Target, a VOC family protein from Actinomycetes: MILRHITIDAGNPYELAQFWSTVTGWPIADGDAPGDDEVLVVAPEPLPGLLFIAVPETKTVKNRVHIDWVPDRTRDEEVDHLLSLGATVHEDHRQPDGRGWVTLHDPEQNEFCIERSKSERDSA

Starting nanobody, numbered sequentially along its chain: QLQLVESGGGLVQAGGSMRLSCAASGSILESNMGWHRQAPGKQRELVAAIILGETTYDDSVKGRFTISRDNTKNTVYLQMNSLKVEDTAVYYCARLRYRDYSASYWGQGTQVTVSS

All structures and outcomes here are computed predictions, untested by experiment.

## Candidate 1

Q: Is Y98I+R99F, in the binder's CDR3, a predicted gain or loss for binding?

A: Seemingly neither, so the starting design remains the baseline. I98 still packs against target H5, E38 and L51 but lacks the tyrosine's hydrogen bond to D32. F99 trades target T7 and L51 for I53 and a backbone hydrogen bond to E38. Losses and gains may cancel.

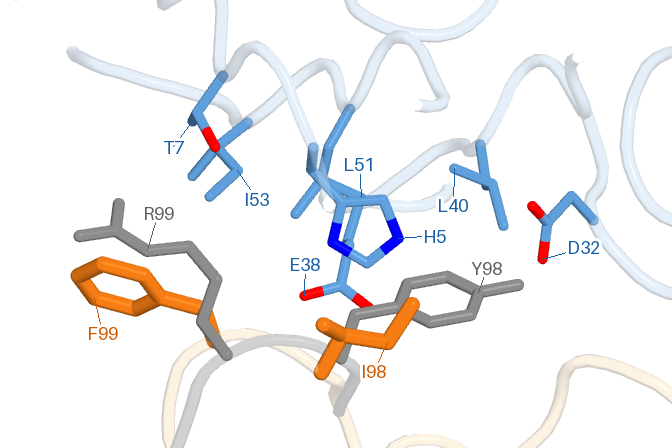
Y98I+R99F, with old side chains gray, new ones orange and target residues, including H5, E38 and I53, blue. Throughout, dashed lines are the polar contacts of just the one model drawn; the text goes by what most predictions agree on, which may be fewer bonds.

## Candidate 2

Q: Does R99Y compromise predicted binding relative to the baseline?

A: Yes, it does. R99 rests against target T7 and L51, while the tyrosine variant cannot be placed reliably, leaving the cause unclear.

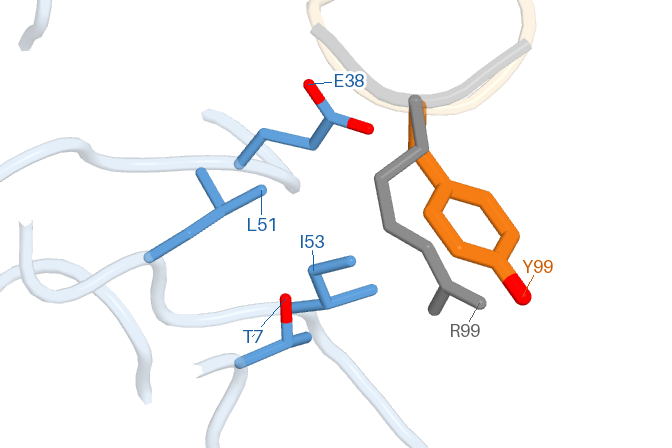
R99Y beside target T7, E38, L51 and I53.

## Candidate 3

Q: Is Y98R a help, a hindrance or neither for modelled binding?

A: A help, and it becomes the baseline. Tyrosine hydrogen-bonds to target D32, whereas arginine forms salt bridges with both D32 and E38, suggesting that positive charge suits this acidic patch. Binder E30, R99 and Y101 also gain hydrogen bonds to the target.

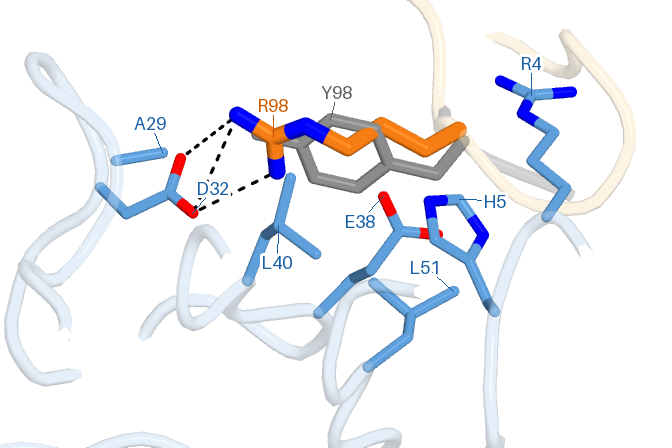
Y98R among target D32, E38 and L40.

## Candidate 4

Q: Where does Y101Q, in CDR3, fall in the predictions: stronger binder, weaker binder or no change?

A: Essentially no change, and Y101 stays. Glutamine finds no lasting contact, and target R4 loses its hydrogen bonds with binder Y101 and R98. Those bonds appear dispensable.

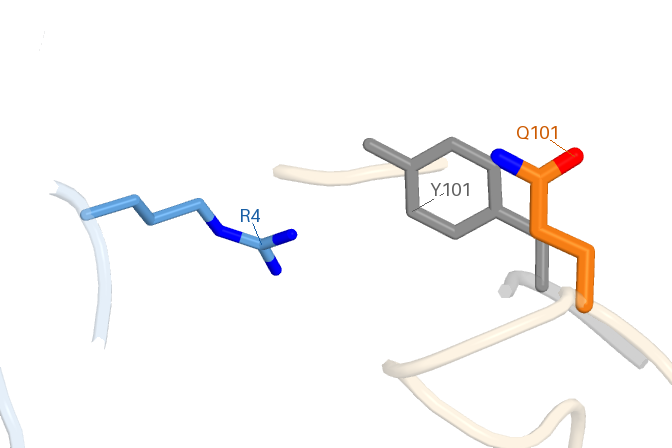
Y101Q near target R4.

## Candidate 5

Q: Is E30I, in CDR1, expected to make a better or a worse binder?

A: A far worse binder. Binder E30 lies against target loop residues A29 and D30 and hydrogen-bonds to the latter's backbone. Isoleucine's branched, nonpolar side chain may fit this loop poorly, though there is no dependable pose to show it.

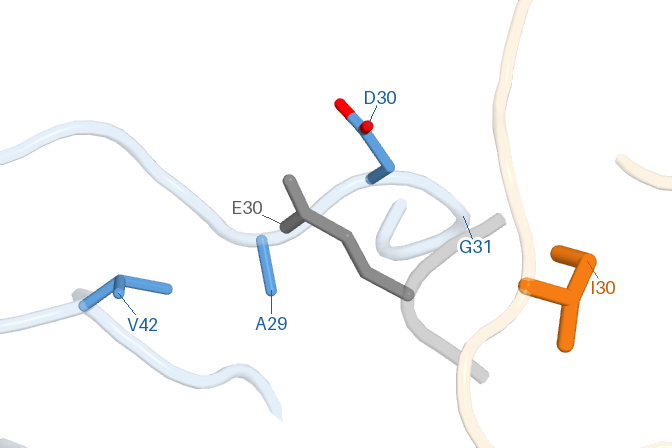
E30I with target A29, D30, G31 and V42.

## Candidate 6

Q: Is the nanobody predicted to bind better with R95M, in CDR3?

A: No, far worse. R95 forms salt bridges with target D32 and D36 and a hydrogen bond to the backbone of G31. The variant's placement is uncertain, but uncharged methionine probably cannot replace this hold on the acidic loop.

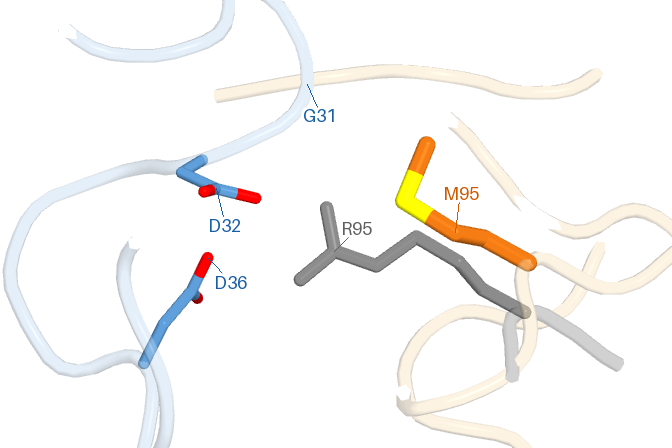
R95M with target G31, D32 and D36.

## Candidate 7

Q: Would you call R99N a gain or a loss for computed binding?

A: Seemingly a large loss. In this baseline, R99 touches target I53 and makes a backbone hydrogen bond to E38. Short, polar asparagine may pack poorly on these strands, but without a trustworthy pose this is tentative.

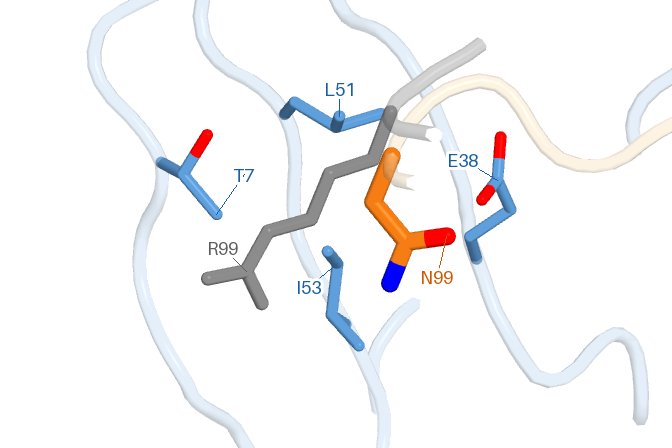
R99N near target T7, E38, L51 and I53.

## Candidate 8

Q: Does L52Y, in CDR2, compromise modelled binding?

A: No, it is an improvement and joins the baseline. Leucine touches only target R4, while tyrosine reaches H5 too, plausibly because its ring offers a broader packing surface. Binder R98 also gains contact with H5, although R98 and Y101 lose their hydrogen bonds to target R4.

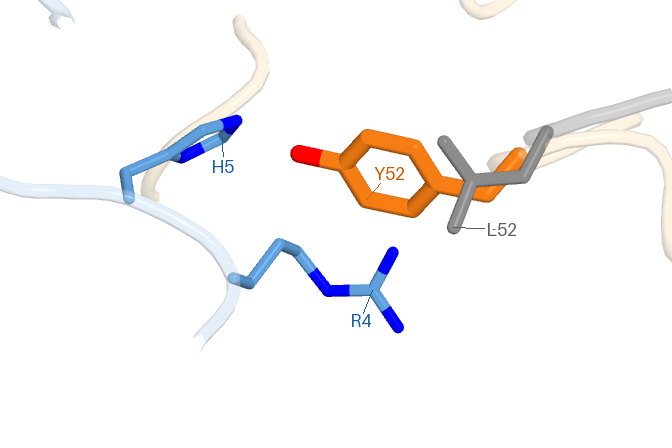
L52Y beside target R4 and H5.

## Candidate 9

Q: What is your verdict on R98W+R99F for predicted binding: help, hindrance or neither?

A: A hindrance. W98 packs against target A29, L40 and L51 and hydrogen-bonds to D32, but the salt bridges to D32 and E38 disappear. F99 adds contact with target L51. The lost charge may outweigh the aromatic packing, though neither swap is tested alone.

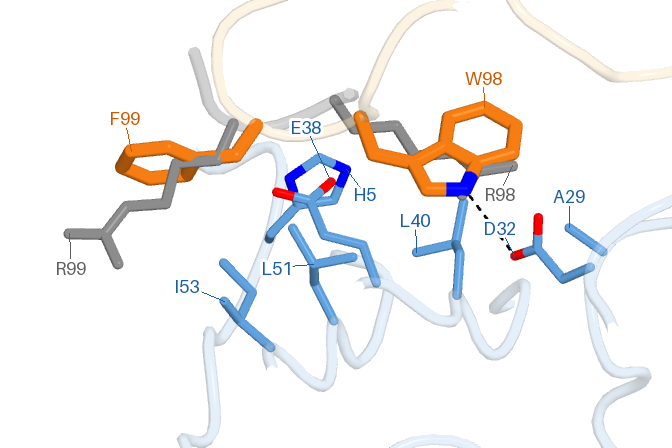
R98W+R99F among target D32, E38, L51 and I53.

## Candidate 10

Q: Which predicted bin fits S27G+R99H: stronger binder, weaker binder or no change?

A: Stronger binder, and both swaps enter the baseline. In CDR1, S27 leans on target D30, whereas G27 only grazes D30 and G31. H99 keeps the contact with target I53 and hydrogen-bonds to E38 in place of the earlier backbone bond. Binder E30 gains contact with target V42. Either swap, or both, could be responsible.

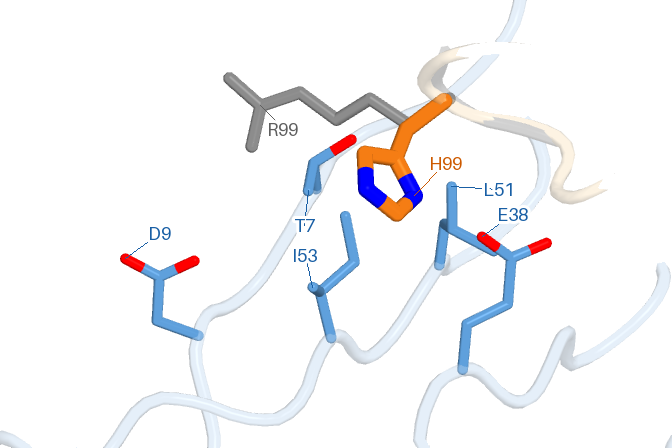
R99H with target E38, L51 and I53.

## Candidate 11

Q: Does R97G, in CDR3, make a better or a worse binder in the predictions?

A: A far worse binder. R97 forms a salt bridge with target D37 and packs against E38, while glycine merely brushes E38. Binder H99 also loses its hydrogen bond to E38. Lost charge pairing and a floppier CDR3 may both contribute.

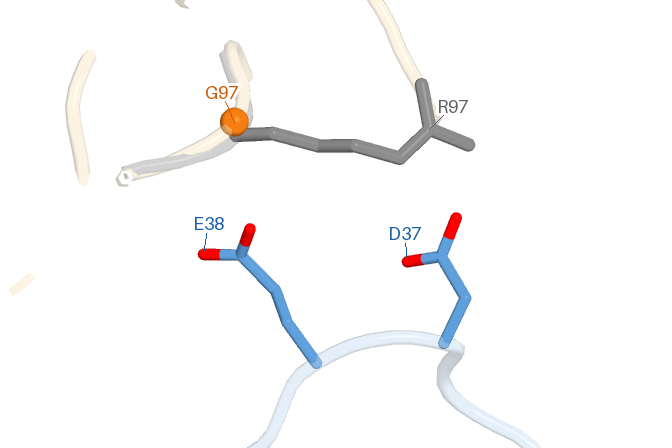
R97G beside target D37 and E38.

## Candidate 12

Q: Is binding expected to be better with R95L?

A: No, worse. Leucine keeps none of arginine's links to target G31, D32 and D36, and binder Y105 loses its hold on D36 too. Together with R95M, this suggests that hydrophobic bulk cannot substitute for arginine's charged tip.

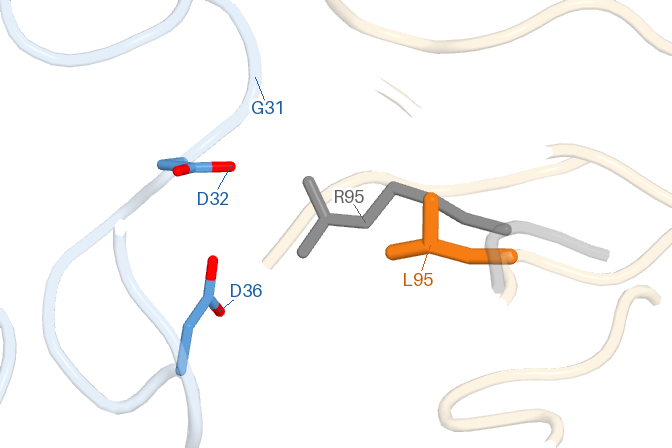
R95L near target G31, D32 and D36.

## Candidate 13

Q: Is R98K+Y105D, in CDR3, a gain or a loss for modelled binding?

A: Seemingly a loss. Lysine retains the salt bridge to target E38 but not to D32. D105 gives up tyrosine's packing and hydrogen bond with target D36, and its negative charge may repel that loop. The effects of the two swaps cannot be separated.

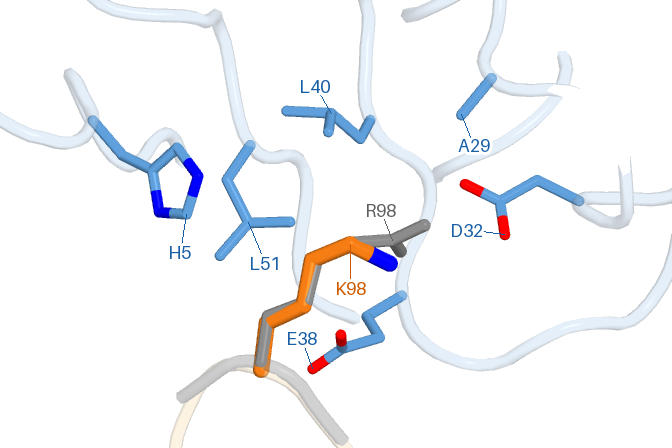
R98K among target H5, D32, E38 and L40.

## Candidate 14

Q: Does Y52D compromise predicted binding relative to the baseline?

A: Yes, it compromises it. Aspartate forms a salt bridge with target R4 but forfeits the ring's packing against R4 and H5. Covering this surface seems more valuable than pairing with its charge.

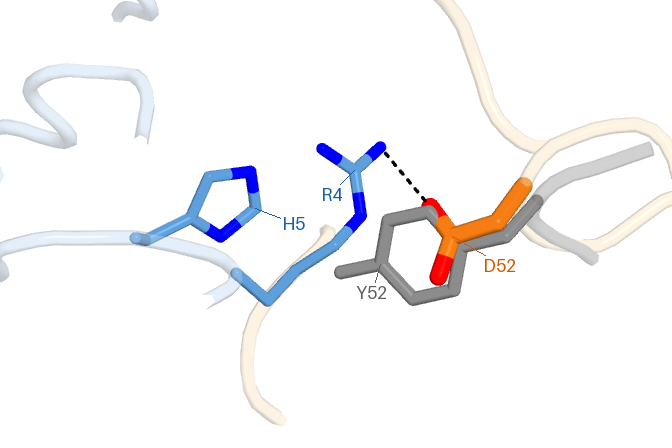
Y52D with target R4 and H5.

## Candidate 15

Q: Is G27K a help, a hindrance or neither for computed binding?

A: A hindrance. Lysine packs against target D30, which glycine only skims. Binder E30 regains its hydrogen bond to the target D30 backbone but leaves V42. A long side chain may shift CDR1 unfavorably, though the contacts do not settle the cause.

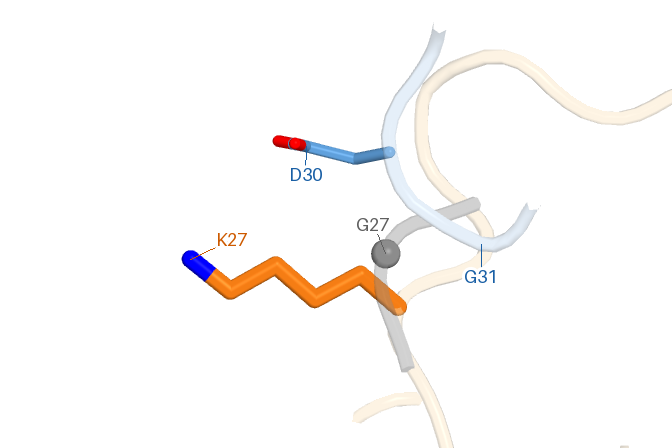
G27K beside target D30 and G31.

## Candidate 16

Q: How would you sort Y52L by predicted binding: stronger, weaker or no change?

A: Weaker. Returning to leucine preserves contact with target R4 but drops H5, supporting the idea that tyrosine's longer reach matters.

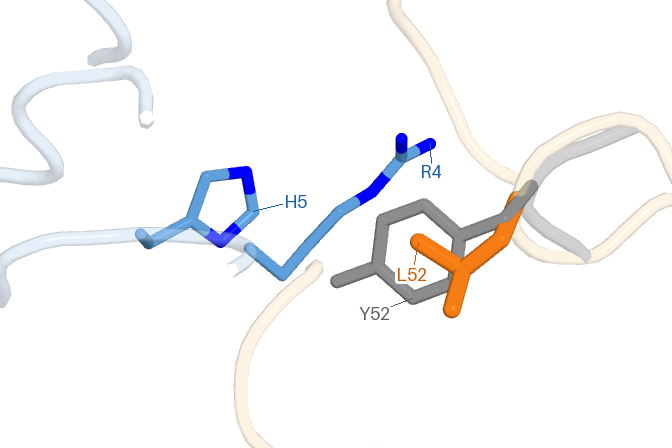
Y52L near target R4 and H5.

## Candidate 17

Q: Is H99L expected to make a better or a worse binder?

A: Neither; it stays comparable, and H99 is kept. Leucine loses the hydrogen bond to target E38 but packs against L51 as well as I53, which may compensate.

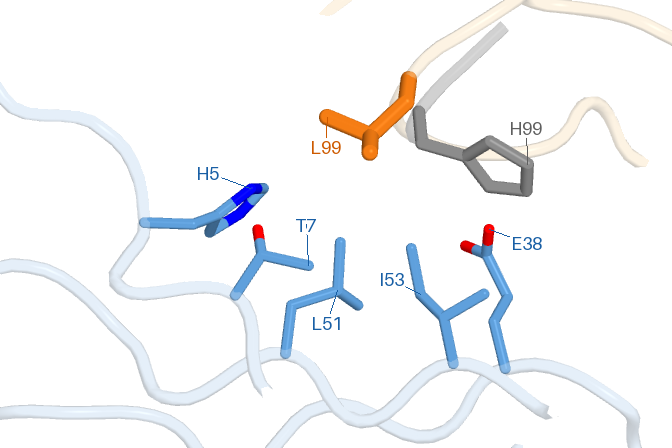
H99L with target E38, L51 and I53.

## What the target wants

The best design is candidate 10, carrying S27G+L52Y+Y98R+R99H. It is predicted to bind far better than the start, with moderate confidence in its modelled interface.

Final sequence: QLQLVESGGGLVQAGGSMRLSCAASGGILESNMGWHRQAPGKQRELVAAIIYGETTYDDSVKGRFTISRDNTKNTVYLQMNSLKVEDTAVYYCARLRRHDYSASYWGQGTQVTVSS

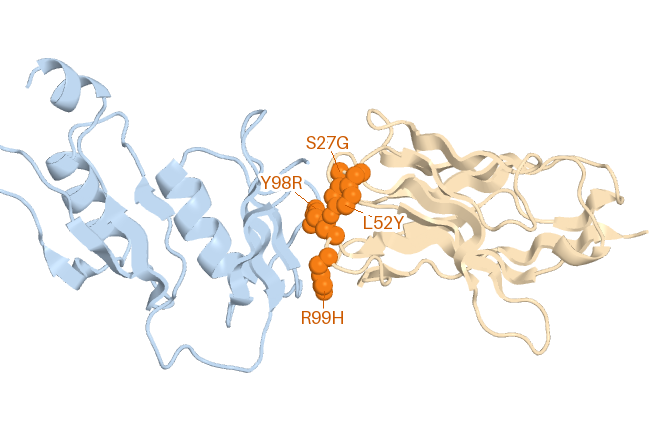
The final complex, with the target pale blue, the binder pale orange and side chains that differ from the start as orange spheres.

The predictions favor arginines at binder positions 95, 97 and 98, paired with the target's acidic D32, D36, D37 and E38. Around them, they favor tyrosine at 52 against target R4 and H5, and glutamate at 30 against target A29 and V42. Binder Y105 hydrogen-bonds to target D36, though its contribution is never isolated. Binder position 99 accepts histidine or leucine beside target I53, and 101 tolerates glutamine.

The predictions argue against replacing those arginines with uncharged residues, and against binder lysine at 27, isoleucine at 30, leucine or aspartate at 52, and asparagine or tyrosine at 99.